Q: The target is signal recognition particle 19 kDa protein from a Candidatus Bathyarchaeota archaeon: MADRVLKRPGKALIWPVNIDLTKTAGQGRKIRRELCVATPKLQEISRAAESLGLEYEVHKDASRPNSWWDKTGYIIVDKRHNSKRKILEMLASEIKRLRSA

The starting nanobody, numbered sequentially, is: QVQLVESGGGSVQAGGSLRLSCAASGNVSSLRIMGWFRQGPGKEREGVASIIPDYDYTYYTDSVKGRFTISQDNAKNTIYLQMNSLKPEDTAMYFCAGGRRITRGLLAVEGYDYWGRGTQVTVSS

Computed backbone of the complex, before any changes:
Amino acid sequence: MADRVLKRPGKALIWPVNIDLTKTAGQGRKIRRELCVATPKLQEISRAAESLGLEYEVHKDASRPNSWWDKTGYIIVDKRHNSKRKILEMLASEIKRLRSA
Amino acid sequence: QVQLVESGGGSVQAGGSLRLSCAASGNVSSLRIMGWFRQGPGKEREGVASIIPDYDYTYYTDSVKGRFTISQDNAKNTIYLQMNSLKPEDTAMYFCAGGRRITRGLLAVEGYDYWGRGTQVTVSS
């Protein structure tokens, strides 16, 4: 009987393109443009995660496989039993709030 | 200042349901997070459910997931806790809490600035 170590369940990779209103869905945007922000920076995304009390890790200079030339980096967040879509919407909305501060 | 007033507590048989309400007044627009906590006899206060109202983002402790539902009514500045399939171990004083900022651990007592006086829930077998 194997002793199971659960994989880090409820983690999601968040790329800046996922919430970028200047990108198409084919380019990697994952939520409606009206919910996105223009040209989000990785640092803005990590600041938003911190402000929302999310656990996250920053991975600089990584690129998506189908956009290898664009080294935007990404963060990994603990979804805490919520969908990636909801997390993306929260991050985008929080960036908007922080930009307006 | 924010004031939080709980209601809806009482006694119920195991398997029954109760609906708690928490009405917020004062500077309610300053609240970034609200939640329900409980404290049983001789136990520490523990988080039950939380909500980030701007996003309707909810989070539950494992022991109540699927049985309890946190929700909100923005027009009344009120959050609710619908408690179904109640068990004797749910017996506790239930507190409403509100925080001006979101901190790590969405069910951590330390993340909340304002507290209600509590409402008793007693579940008999």
């Amino acid at each position: 009987m194997a002793d199971r170590v659960l994989k880090r369940p409820g983690k999601a990779l968040i790329w800046p393109v996922n919430i970028d209103l200047t990108k198409t869905a084919g380019q990697g945007r994952k939520i409606r443009r009206e919910l996105c922000v223009a040209t989000p920076k990785l640092q803005e995304i990590s600041r938003a995660a911190e402000s929302l009390g999310l656990e996250y890790e920053v991975h600089k200079d990584a690129s998506r496989p189908n956009s290898w030339w664009d080294k935007t980096g990404y963060i990994i967040v603990d979804k805490r039993h919520n969908s990636k879509r909801k997390i993306l919407e929260m991050l985008a909305s929080e960036i908007k709030r922080l930009r307006s501060a | 200042q924010v004031q939080l007033v709980e209601s809806g507590g009482g006694s119920v048989q195991a398997g029954g349901s109760l609906r708690l309400s928490c009405a917020a007044s004062g500077n309610v627009s300053s609240l970034r997070i609200m939640g329900w906590f409980r404290q049983g006899p001789g136990k520490e206060r523990e988080g039950v459910a939380s909500i980030i109202p701007d996003y309707d983002y909810t989070y539950y402790t494992d022991s109540v997931k699927g049985r309890f539902t946190i929700s909100q009514d923005n027009a009344k500045n009120t959050i609710y806790l619908q408690m179904n399939s109640l068990k004797p171990e749910d017996t506790a004083m239930y507190f409403c809490a509100g925080g001006r900022r979101i901190t790590r651990g969405l069910l951590a007592v330390e993340g909340y600035d304002y507290w209600g006086r509590g409402t008793q829930v007693t579940v008999s077998s």

A: All structures and binding effects here come from prediction, not measurement.

Q: Is the mutant with R32Q, Y59L and I102W predicted to bind more tightly or more loosely than the start?

A: Far more loosely, with no reliable placement on the target. Originally, the binder's Arg32 forms a salt bridge with target Glu94, its Tyr59 rests against target Arg80, and its Ile102 against target Leu52. Glutamine lacks the charge, leucine the aromatic ring, and tryptophan is much bulkier, so any could be responsible.

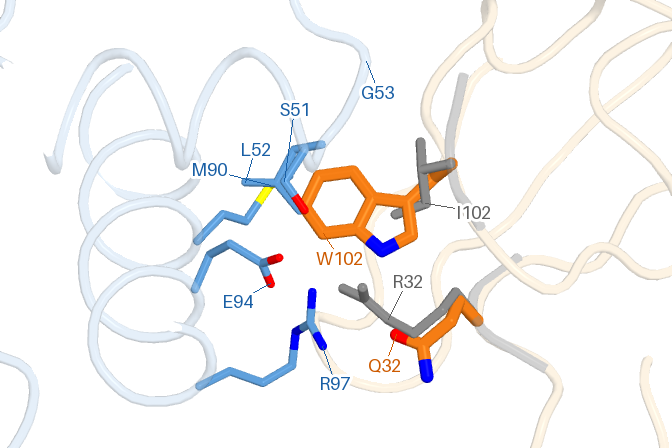
I102W and R32Q overlaid on the earlier pose near target Leu52, Glu94 and Arg97, with old side chains gray, new ones orange and target residues blue. Each close-up shows one of several predicted models, with close polar atoms joined by dashes; some don't hold up in repeat predictions, and the text doesn't count them.

Q: Weaker or stronger in the prediction: Y55F with R104N?

A: Much weaker, and the binding position becomes uncertain. The binder's Tyr55 lies against target Met90 and hydrogen-bonds to Ser93, while its Arg104 pairs with target Glu50. A hydroxyl and a charge disappear together, so neither can be singled out.

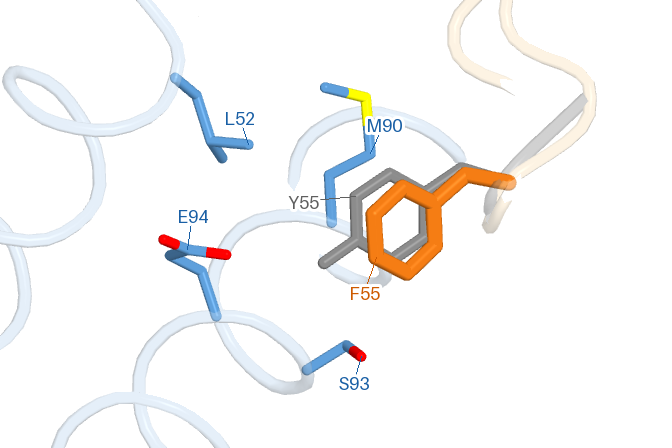
Y55F overlaid on the earlier pose beside target Met90 and Ser93.

Q: Are R32I, I52N and D56L expected to hold the target more firmly?

A: No, far less firmly, without a dependable pose. Besides losing the Arg32 salt bridge, the binder changes Ile52, which grazes target Met90, and Asp56, which has a backbone hydrogen bond with target Lys86. Leucine could in principle keep a backbone bond, so its role is unclear.

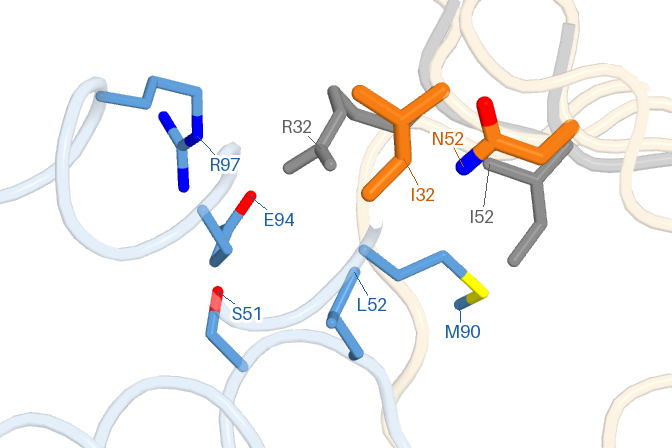
R32I and I52N overlaid on the earlier pose near target Met90, Glu94 and Arg97.

Q: Does R32Y alone give tighter or looser modelled binding?

A: Much looser, with no convincing pose. The binder's Arg32 sits against the like-charged Arg97 of the target, yet this neutral replacement brings no benefit. The salt bridge to Glu94 probably outweighs that repulsion, though the ring may also fit poorly.

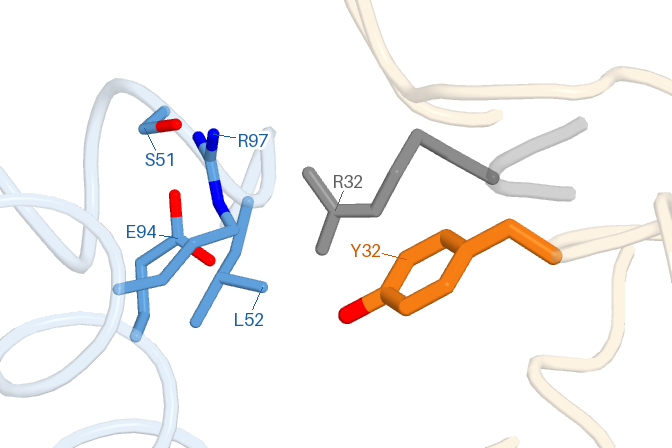
R32Y near target Glu94 and Arg97.

Q: Is predicted binding weaker or stronger with Y59F, G105F and L106I?

A: Far weaker, and no pose is trustworthy. Position 59 keeps the ring that met target Arg80. In CDR3, Gly105 and Leu106 only brush target Gly53 and Leu52, respectively. A ring in place of glycine might crowd that spot, but it is not tested alone.

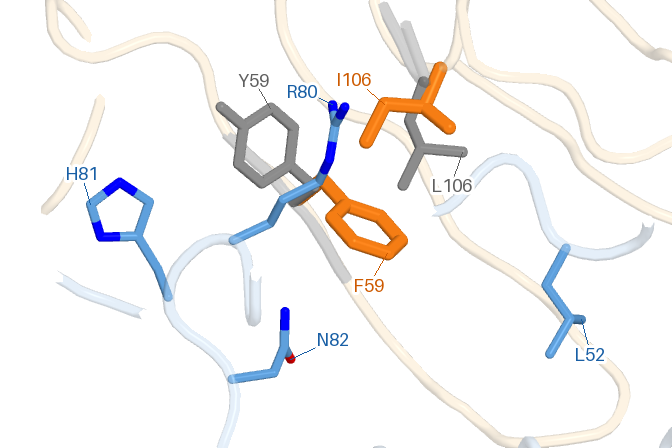
Y59F and L106I overlaid on the earlier pose near target Leu52 and Arg80.

Q: Do Y55R, Y57R and I102L give a firmer predicted hold?

A: No, a much less firm one, with no settled position. Both binder tyrosines lie against target Met90, and Tyr57 also meets Asn82 and Lys86. Arginines plausibly suit this partly greasy, partly positive patch badly, although reshaping residue 102 beside target Leu52 could contribute.

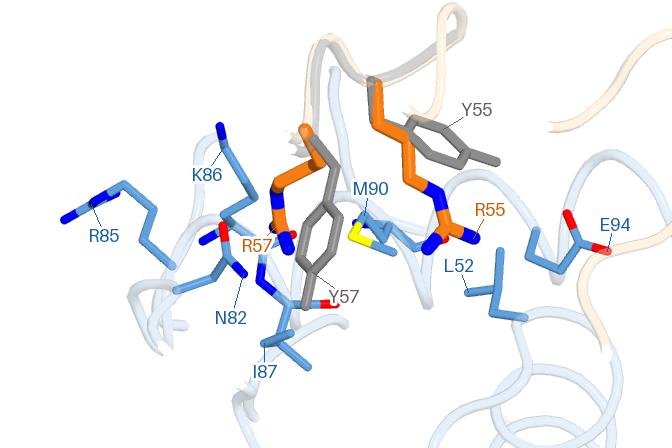
Y57R and Y55R overlaid on the earlier pose near target Asn82, Lys86 and Met90.

Q: Tighter or looser, as computed, with R32Y, Y59S and R104G?

A: Far looser, with no reliable pose. The binder gives up its salt bridges to target Glu94 and Glu50, and its ring against Arg80. R32Y is already damaging alone, so this says little about the other two.

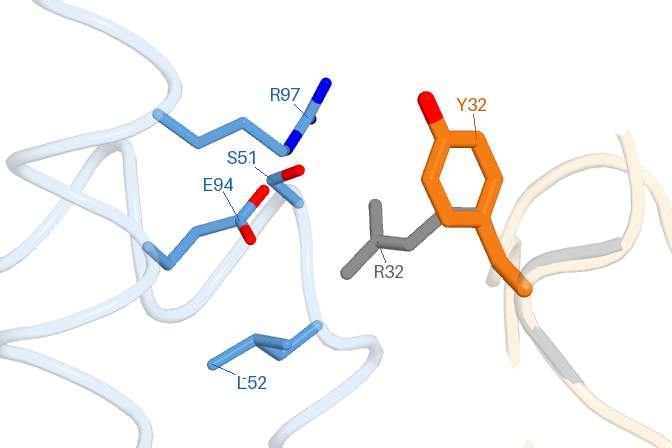
R32Y overlaid on the earlier pose near target Glu94 and Arg97.

Q: Weaker or stronger in the model: Y57F, R101E and R104P?

A: Stronger, and this becomes the best design so far. The binder's Phe57 keeps target Asn82 and Met90 as neighbours and trades Lys86 for Leu54 and Ile87, suggesting that the ring settles among hydrophobic side chains without its hydroxyl. Residue 101 has no stable contact before or after. Pro104 merely grazes target Gly53, so the Glu50 salt bridge is dispensable here. No one substitution can take the credit.

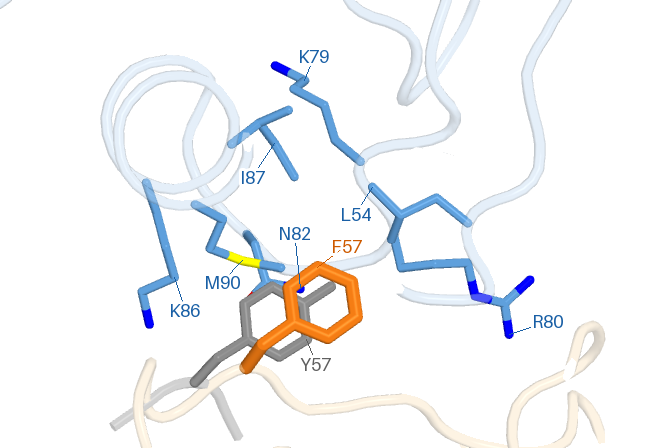
Y57F among target Leu54, Asn82, Ile87 and Met90.

Q: Are Y55L and F57G predicted to bind more firmly than that new best?

A: No, far less firmly, and the pose is uncertain. The binder's Tyr55 covers target Leu52, Met90 and Ser93, and glycine leaves nothing to fill the place of Phe57. Removing both rings probably strips away much of the hydrophobic contact.

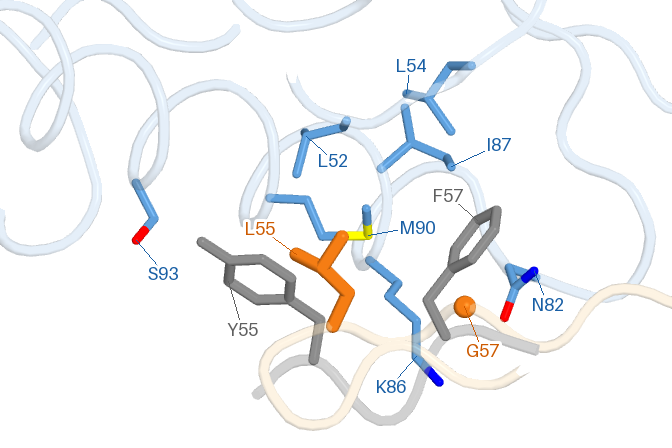
Y55L and F57G overlaid on the earlier pose near target Leu54, Ile87 and Met90.

Q: Is the mutant with R32A, F57N and G105R a tighter or looser binder in the prediction?

A: Much looser, with no credible placement. Alanine cannot pair with target Glu94, polar asparagine seems ill suited to target Leu54 and Ile87, and arginine adds bulk beside target Gly53. Their effects cannot be separated.

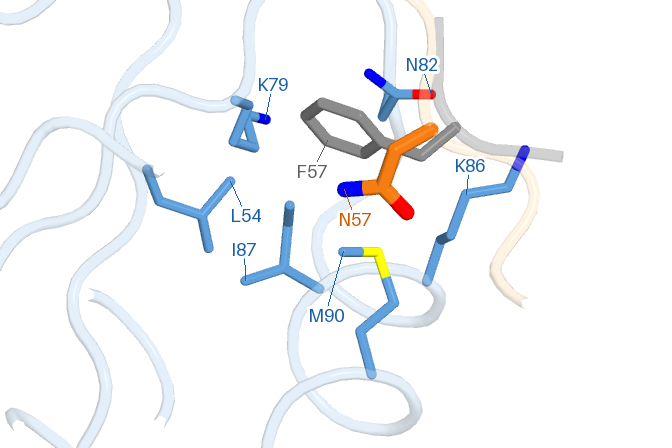
F57N overlaid on the earlier pose near target Leu54, Ile87 and Met90.

Q: Should F57A, Y59Q and L106M make modelled binding weaker or stronger?

A: Far weaker, without a dependable pose. The binder loses its rings against target Met90 and Arg80, which may matter more than the milder change at Leu106, beside target Gly53.

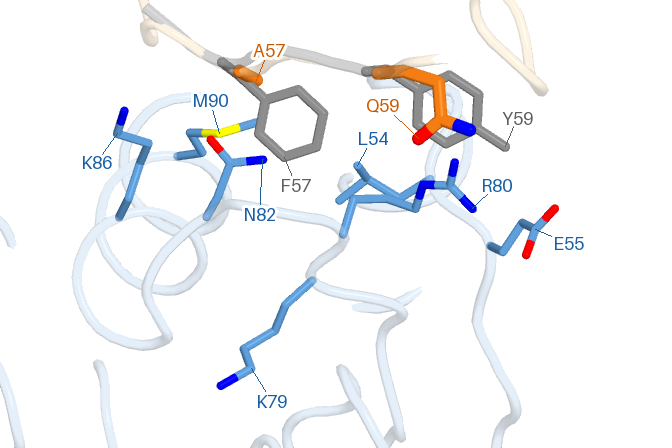
F57A and Y59Q overlaid on the earlier pose near target Leu54, Arg80 and Met90.

Q: Is the expected hold firmer with F57L and G105L?

A: No, much less firm, and the position is unresolved. Leucine keeps binder position 57 hydrophobic but may not fill the space by target Leu54 and Ile87 as a ring does. Alternatively, a side chain at 105 may obstruct the approach to target Gly53.

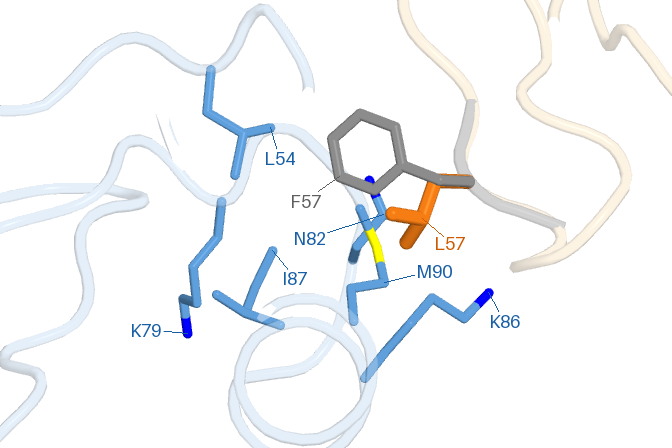
F57L overlaid on the earlier pose near target Leu54, Ile87 and Met90.

Q: Tighter or looser predicted binding with R32M, I52V and Y55E?

A: Far looser, with no convincing pose. Methionine cannot make the bridge to target Glu94, and glutamate puts a charge where a ring met target Leu52 and Met90. Either seems likelier to matter than trimming the binder's Ile52, which only brushes those same two residues.

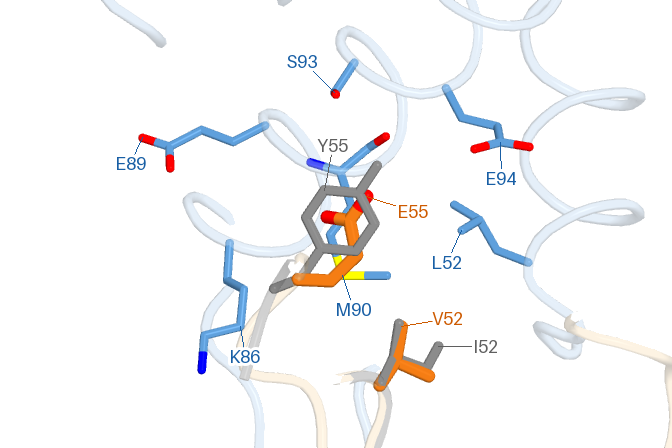
Y55E and I52V overlaid on the earlier pose near target Leu52, Met90 and Ser93.

Q: Weaker or stronger, as computed, with L106Q alone?

A: Stronger, so it is carried forward. The binder's Leu106 simply rests on target Gly53. Glutamine keeps that contact and adds a hydrogen bond to the backbone of target Leu52, so an amide appears to suit this exposed main chain. The binder's Gly105 also gains a backbone-to-backbone bond with Gly53, and its Lys65 is no longer close to the like-charged target Arg80.

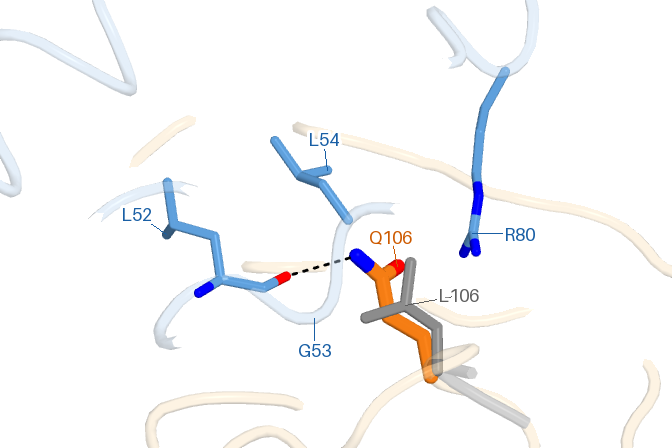
L106Q beside target Leu52 and Gly53.

Q: Do D54K and Y55F bind more firmly in the model than the best design so far?

A: Yes, more firmly, and both are kept. The binder's Asp54 has no stable contact, whereas Lys54 hydrogen-bonds to target Ser93. Phe55 stays against target Met90 and Ser93 but loses the tyrosine's contact with Leu52 and its hydrogen bonds to Ser93 and Glu94. Lysine may be taking over the polar role, which could explain why Y55F fares differently here than with R104N, though neither substitution is isolated.

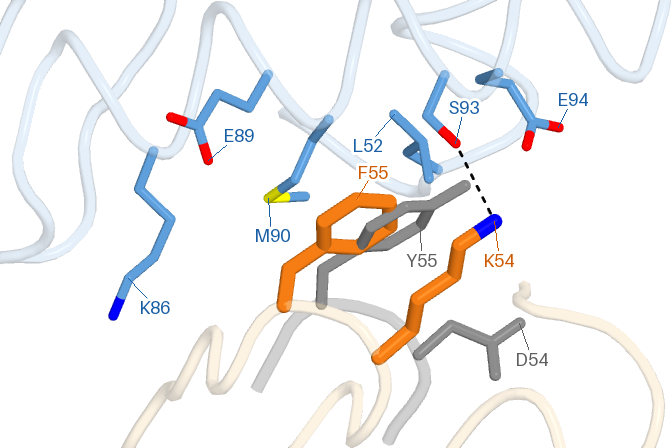
Y55F and D54K near target Met90, Ser93 and Glu94.

Q: Is predicted binding tighter or looser with T103A, G105S and Q106K?

A: Far looser, so these are dropped. Binder residue 103 grazes target Gly53 either way, but Ser105 loses glycine's backbone bonds to target Gly53 and Arg80. Lys106 bonds to the target backbone at Gly53 instead of Leu52. The binder's Tyr59 gains a hydrogen bond to Arg80, while its Phe57 loses contact with that residue and its Lys65 comes close to it again. Disrupted backbone pairing is a plausible cause.

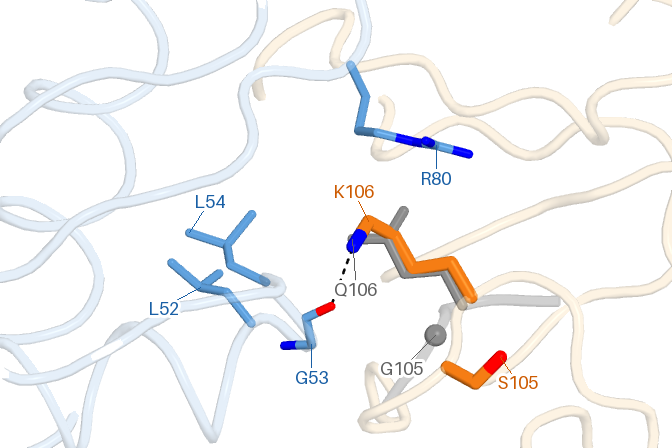
Q106K and G105S near target Leu52, Gly53 and Arg80.

Q: Which design is best overall?

A: The one carrying D54K, Y55F, Y57F, R101E, R104P and L106Q. It is predicted to bind far better than the start, with moderate confidence in its interface: QVQLVESGGGSVQAGGSLRLSCAASGNVSSLRIMGWFRQGPGKEREGVASIIPKFDFTYYTDSVKGRFTISQDNAKNTIYLQMNSLKPEDTAMYFCAGGREITPGQLAVEGYDYWGRGTQVTVSS

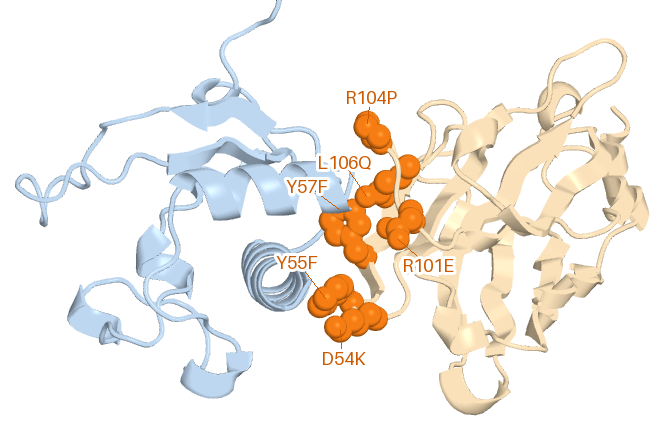
The whole final complex, with the target pale blue, the binder pale orange and side chains that differ from the start as orange spheres.

Q: What does this target want from a binder?

A: The predictions favor aromatic rings at binder positions 55 and 57 around target Met90, with Phe57 reaching Leu54 and Ile87. They favor Arg32 paired with target Glu94 and a hydrogen-bond donor for target Ser93, here Lys54. In CDR3, they favor Gly105 and Gln106 bonding to the target backbone at Gly53 and Leu52. The binder's Tyr59 against target Arg80, Ile102 against target Leu52, and backbone bonds from Asp56 and Thr58 to target Lys86 and Asn82 complete the main contacts.

They argue against replacing Arg32, putting small, aliphatic or charged residues at 55 or 57, and adding a side chain at 105. Only R32Y and L106Q are tested alone, so the other preferences are inferred from combinations.